A tyrosine on a beta strand, flanked by hydrophobic side chains and by loops bearing a glutamate and an aspartate, marked the site where a nanobody was placed. The target was a cytoplasmic protein from Bacillota, possibly a single domain of it. All structures were models, and every effect on binding was predicted by evaluating those modelled interfaces, with nothing measured.

Target sequence: MEKDTLTLLPNGSVIRLKEGTKKLVIYGRKQMLMTEPPRQFDYIGCLYPEGYINPDYTYVFNHEDIEEIIFRGYVDEEEEAFAGNLNE

Starting nanobody: QVQLQESGGGLVQAGGSLRLSCAVSGIRSINIIWYWYRQAPGKQRELVAIINIFEDPRYADSAKGRFTISRDNTKNTVYLQMDNLKPEDTAVYYCNANFLEEDYWGQGTQVTVSS

Residues were numbered sequentially along each chain, without an antibody numbering scheme. Mutations were always in the binder, and each round was compared with the parent sequence, the best design up to that point.

Round 1 tested R58N in CDR2, where the arginine formed a salt bridge with target D56. Predicted binding was reduced, and the parent sequence was kept. N58 had no lasting contact with the target, although binder I53 gained packing on target Y59 and binder F54 on target I44. The short, neutral amide probably offered nothing to replace the charge pair.

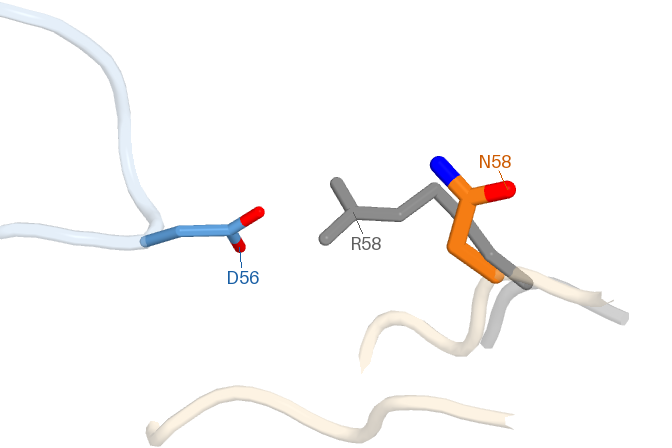
Binder R58N beside target D56, with the old side chain in gray, the new one in orange and target residues in blue. Throughout, dashed lines are the polar contacts of just the one model drawn; the text follows the consensus of the predictions, so the two can differ.

Round 2 made N31L in CDR1. The asparagine lay against target Y59 and hydrogen-bonded to the backbone of target V60. The mutant was a poorer predicted binder and was dropped. L31 rested on target L17 and E19 instead, while binder R28 gained salt bridges to target E19 and D65. Leucine has no polar side-chain atoms, and the new contacts apparently did not repay the lost backbone hydrogen bond.

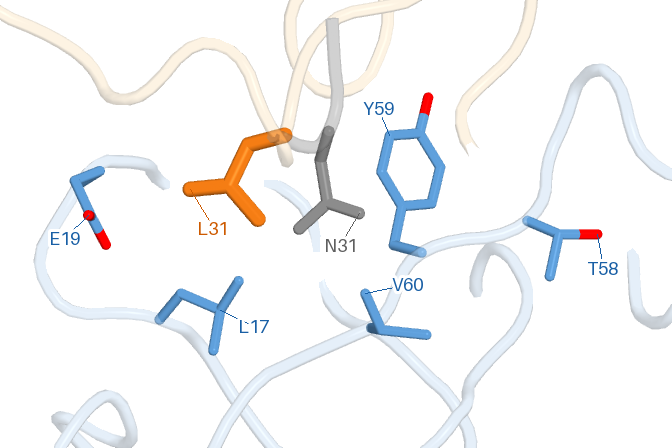
Binder N31L among target L17, E19, T58, Y59 and V60.

Round 3 replaced the same asparagine, partner of target Y59 and V60, through N31M. This was predicted to impair binding and was not kept. M31 touched only target L17, and neighboring binder I30 came off V60. A flexible hydrophobic chain seemed no more able than a branched one to stand in for the amide.

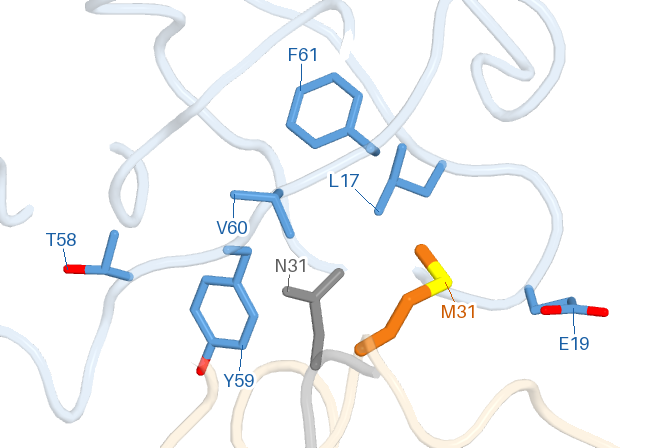
Binder N31M with target L17, E19, T58, Y59, V60 and F61.

Round 4 combined R28W+R58S. R28 in CDR1 used its backbone to hydrogen-bond to target E19, and R58 paired with target D56. Predicted binding was essentially unchanged, so the parent sequence stayed. W28 preserved the backbone bond, which needs no particular side chain, while S58 made no steady contact. The salt bridge could thus be lost without a net penalty here, though the mutations may have offset each other.

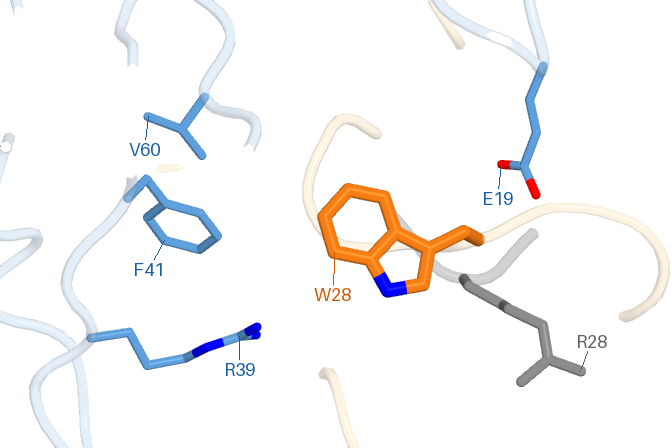
Binder R28W near target E19, R39, F41 and V60.

Round 5 tried R28P+N31L, altering the CDR1 residues that hydrogen-bonded to target E19 and to the V60 backbone. By the model, this design was far less likely to bind, and it was discarded. No reliable bound arrangement emerged. N31L alone had cost less, suggesting that proline, which lacks a backbone NH and constrains the loop, added to the damage.

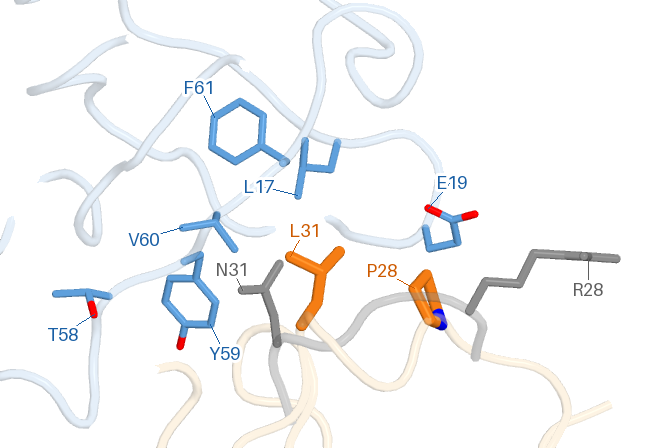
Binder R28P+N31L with target L17, E19, T58, Y59, V60 and F61.

Round 6 turned to CDR3 with F99Y, where the phenylalanine leaned on target E19. Predicted binding stayed about the same, and the mutation was not adopted. Y99 kept the packing and added a hydrogen bond to E19. Such a bond competes with water, which may be why it brought no clear gain.

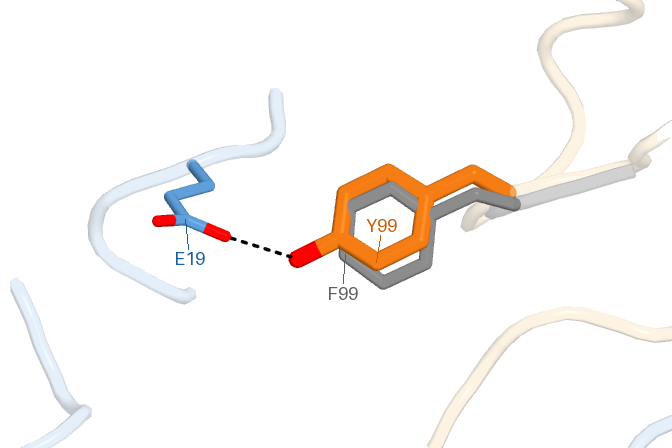
Binder F99Y beside target E19.

Round 7 introduced R58D, reversing the charge of the arginine paired with target D56. It was predicted to destabilize the complex and was set aside. D58 made no stable contact, and binder N52 lost its packing on D56, although binder R28 gained salt bridges to target E19 and D65. An acid facing another acid was plausibly unfavorable.

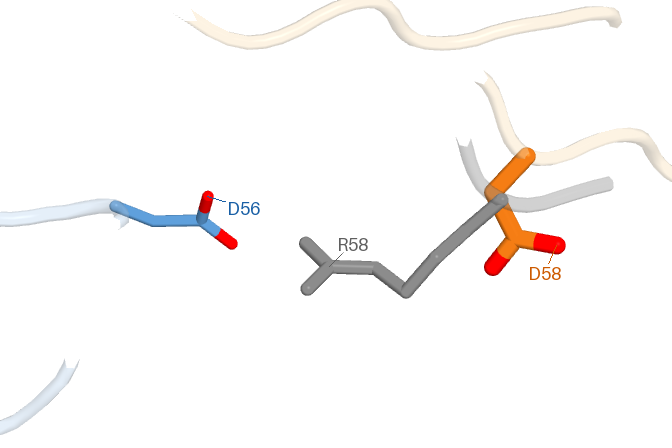
Binder R58D near target D56.

Round 8 tested F99R, replacing the ring that lay against target E19. Predicted binding was improved, and this became the parent sequence. R99 only grazed E19. Elsewhere, binder I53 gained target Y59 and binder F54 gained target I44, while binder I30 left target V60. The same shifts had occurred in unsuccessful rounds, so contacts did not explain the gain. A positive charge near an acidic surface may have helped from a distance.

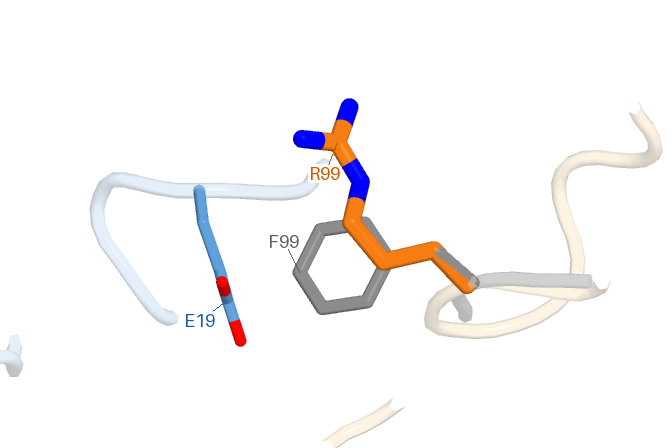
Binder F99R beside target E19.

Round 9 made N52Q in CDR2. The asparagine sat against target P55 and D56 and hydrogen-bonded to D56. The result was a much poorer predicted binder and was not carried forward. Q52 retained the hydrogen bond and the P55 contact but no longer packed on D56. Binder I53 lost target Y59 and V60, and binder E55 came close to the like-charged target D56. The extra methylene probably pushed CDR2 out of position.

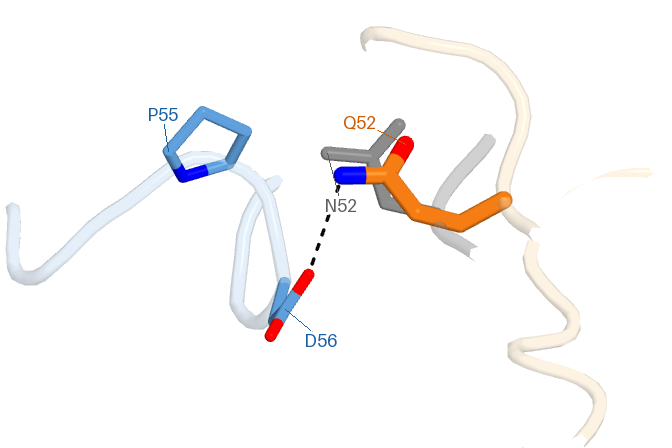
Binder N52Q with target P55 and D56.

Round 10 combined I33L+R58H. I33 in CDR1 rested on target D56, the same residue that formed the salt bridge with R58. The pair was predicted to stabilize the complex, and both mutations entered the parent sequence. Binder L33 still packed on D56, whereas H58 hardly reached it. A better fit around the aspartate may have outweighed the lost salt bridge, but the contacts did not show this, and neither mutation could be credited alone.

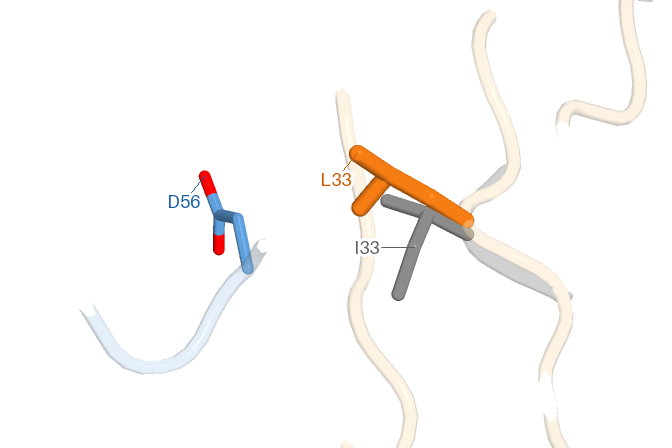
Binder I33L beside target D56.

Round 11 tested D103N at a CDR3 position with no steady target contact. Predicted binding was unchanged, and the parent sequence was retained. N103 also stayed clear of the target, though binder E55 picked up target T35. The charge was probably too remote to matter.

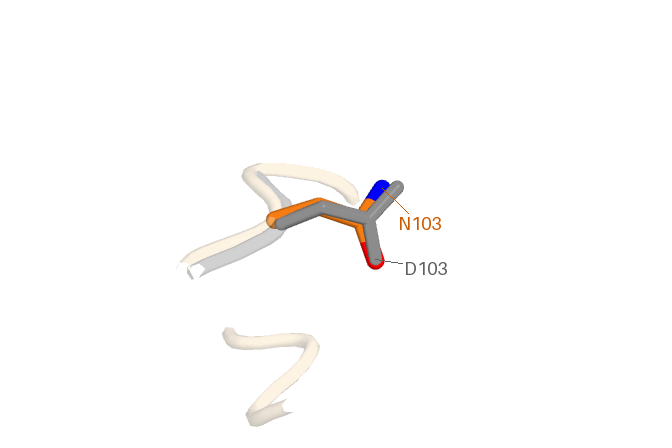
Binder D103N, with no target residue close enough to be drawn.

Round 12 made F54L in CDR2, where the ring nestled among target L33, I44, P55 and T58. The mutant was less likely to bind, by the model, and was rejected. L54 reached only target L33, with binder I53 taking up T58. Leucine appeared too small to cover this largely nonpolar patch.

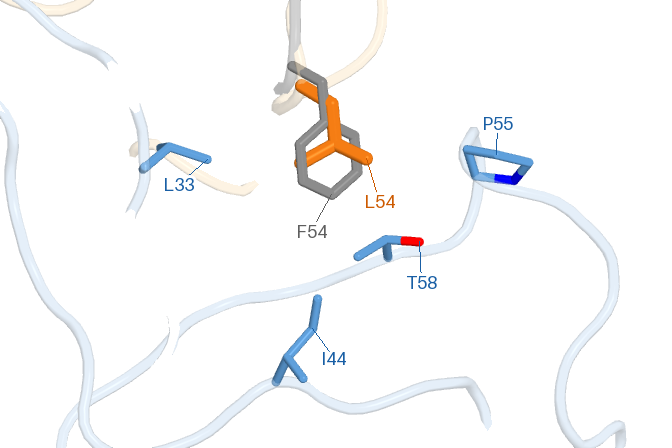
Binder F54L among target L33, I44, P55 and T58.

Round 13 tried L33V, shortening the binder leucine that lay on target D56. There was little change in predicted binding, and leucine was kept. V33 made only marginal contact with D56. Binder E101 gained a hydrogen bond to target Y59, and binder L100 lost target L24. Close packing from position 33 therefore seemed to contribute little, or was compensated.

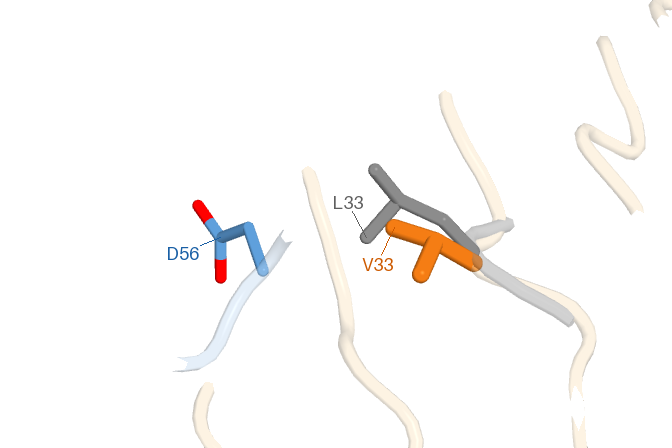
Binder L33V beside target D56.

Round 14 combined S29Q+D56W. In the parent sequence, S29 in CDR1 hydrogen-bonded to target E19, and the binder's own D56, in CDR2, brushed target P55. Together they were predicted to impair binding, and neither was kept. W56 packed on P55, but Q29 had no persistent partner. Binder N31 and L100 also lost their contacts with E19, and binder I30 left target L33. Disruption around E19 was a plausible cause, though the mutations were not separated.

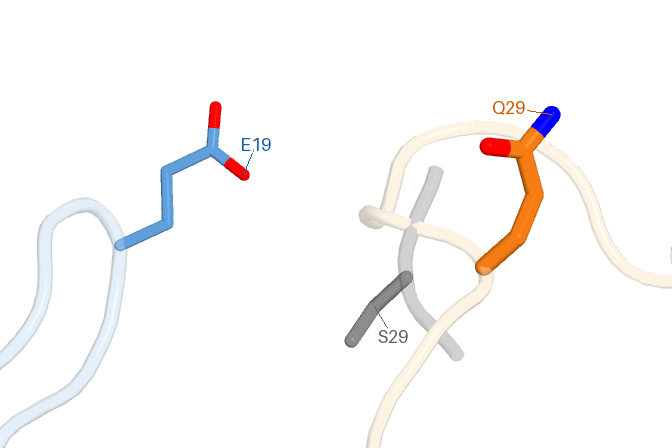
Binder S29Q near target E19.

Round 15 revisited N31L in the current parent sequence, where N31 hydrogen-bonded to target E19 as well as to the V60 backbone and lay against Y59. Predicted binding was sharply reduced, and the asparagine stayed. L31 packed on target L17 and Y59 without either hydrogen bond, and binder S29 and L100 lost E19. The penalty exceeded that of round 2, perhaps because N31 now supported a wider polar network.

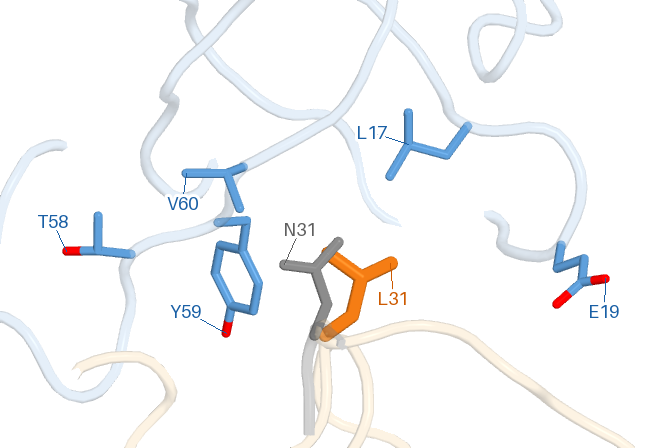
Binder N31L with target L17, E19, T58, Y59 and V60.

Round 16 tested N31W at that same junction of target E19, Y59 and V60. It was predicted to destabilize the complex severely and was dropped. The model could not place the binder with confidence. The indole was probably too bulky for the space and unable to reproduce the amide's bonds.

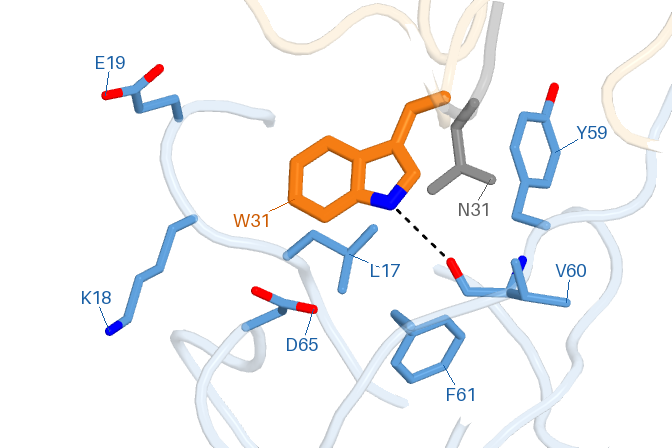
Binder N31W with target L17, K18, E19, Y59, V60, F61 and D65.

Round 17 made L100Y in CDR3, where the leucine contacted target E19, L24 and Y59. Predicted binding was about level with the parent sequence, which was kept. Y100 spread across target L17, K22, L24 and Y59. Binder R99 and E101 formed salt bridges with target E19 and K22, respectively, but binder N31 lost its bond to E19. The larger ring seemed to fit, with gains and losses cancelling.

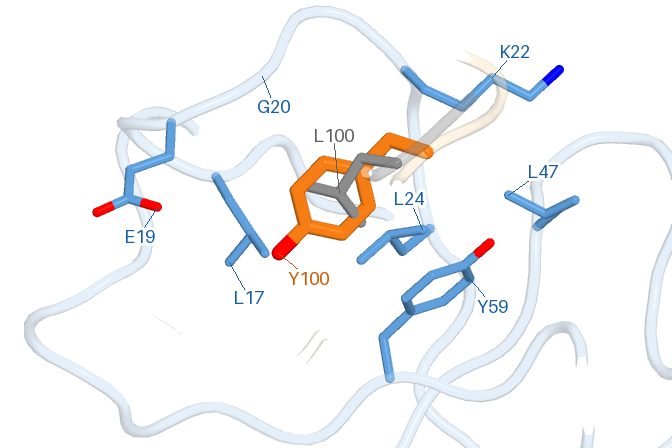
Binder L100Y among target L17, E19, G20, K22, L24, L47 and Y59.

Round 18 combined N31M+D56S, changing the asparagine that engaged target E19, Y59 and V60 and the binder aspartate that skimmed target P55. This was a far poorer predicted binder and was discarded. No dependable model of the complex resulted. Earlier substitutions made the loss of N31 the likelier cause, although D56S was never tested alone.

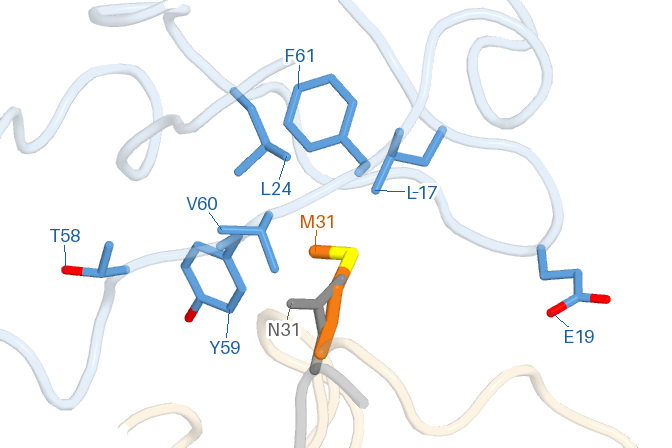
Binder N31M with target L17, E19, L24, T58, Y59, V60 and F61.

Round 19 tested R99H, where the arginine made only glancing contact with target E19. The mutation was predicted to improve binding and was adopted. H99 both packed on E19 and hydrogen-bonded to it. Tyrosine had done the same without benefit in an earlier background, so the bond alone was an incomplete explanation. The smaller, more polar imidazole may have suited the glutamate's surroundings better.

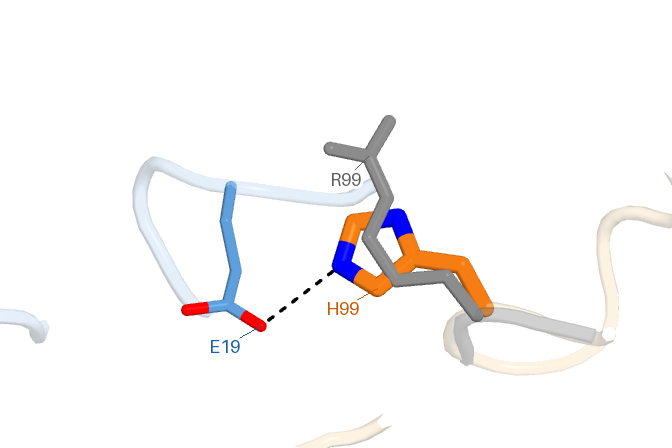
Binder R99H beside target E19.

The round 19 design was the best overall. It carried I33L+R58H+F99H relative to the start, had a confidently modelled interface and was a far better predicted binder.

Final nanobody: QVQLQESGGGLVQAGGSLRLSCAVSGIRSINILWYWYRQAPGKQRELVAIINIFEDPHYADSAKGRFTISRDNTKNTVYLQMDNLKPEDTAVYYCNANHLEEDYWGQGTQVTVSS

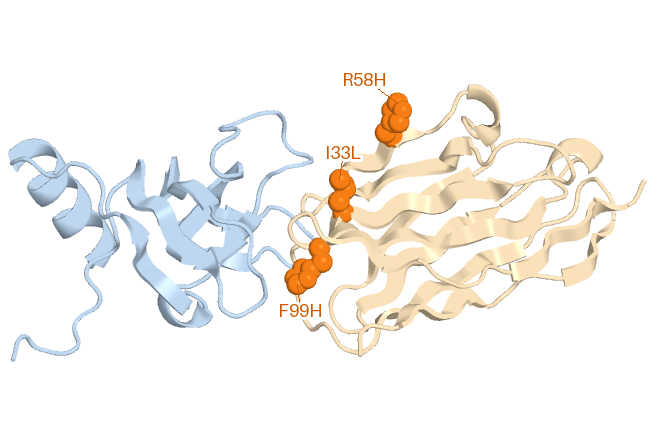
The whole final complex, with the target in pale blue, the binder in pale orange and side chains that differ from the start as orange spheres.

The predictions favored a binder anchored by compact polar side chains, with hydrophobic packing around them. In CDR1, asparagine at 31 linked target E19, Y59 and the V60 backbone, with binder S29 also bonding to E19 and binder I30 covering target F41. In CDR2, asparagine at 52 held target D56, isoleucine at 53 lay on target Y59 and V60, and phenylalanine at 54 covered target L33, I44, P55 and T58. In CDR3, histidine was preferred at 99, facing target E19. Position 100 accepted leucine or tyrosine over target L24 and Y59, and binder E101 rested on target K22 and L47.

Near target D56, the models favored leucine at binder position 33 together with histidine at 58, with valine about as good at 33 and no strict need for a salt bridge. They disfavored hydrophobic or bulky replacements at 31, a longer amide at 52, leucine in place of the ring at 54, aspartate or asparagine at 58, and probably proline at 28. An added hydrogen bond or salt bridge did not by itself ensure better predicted binding, particularly when the asparagine anchors were disturbed.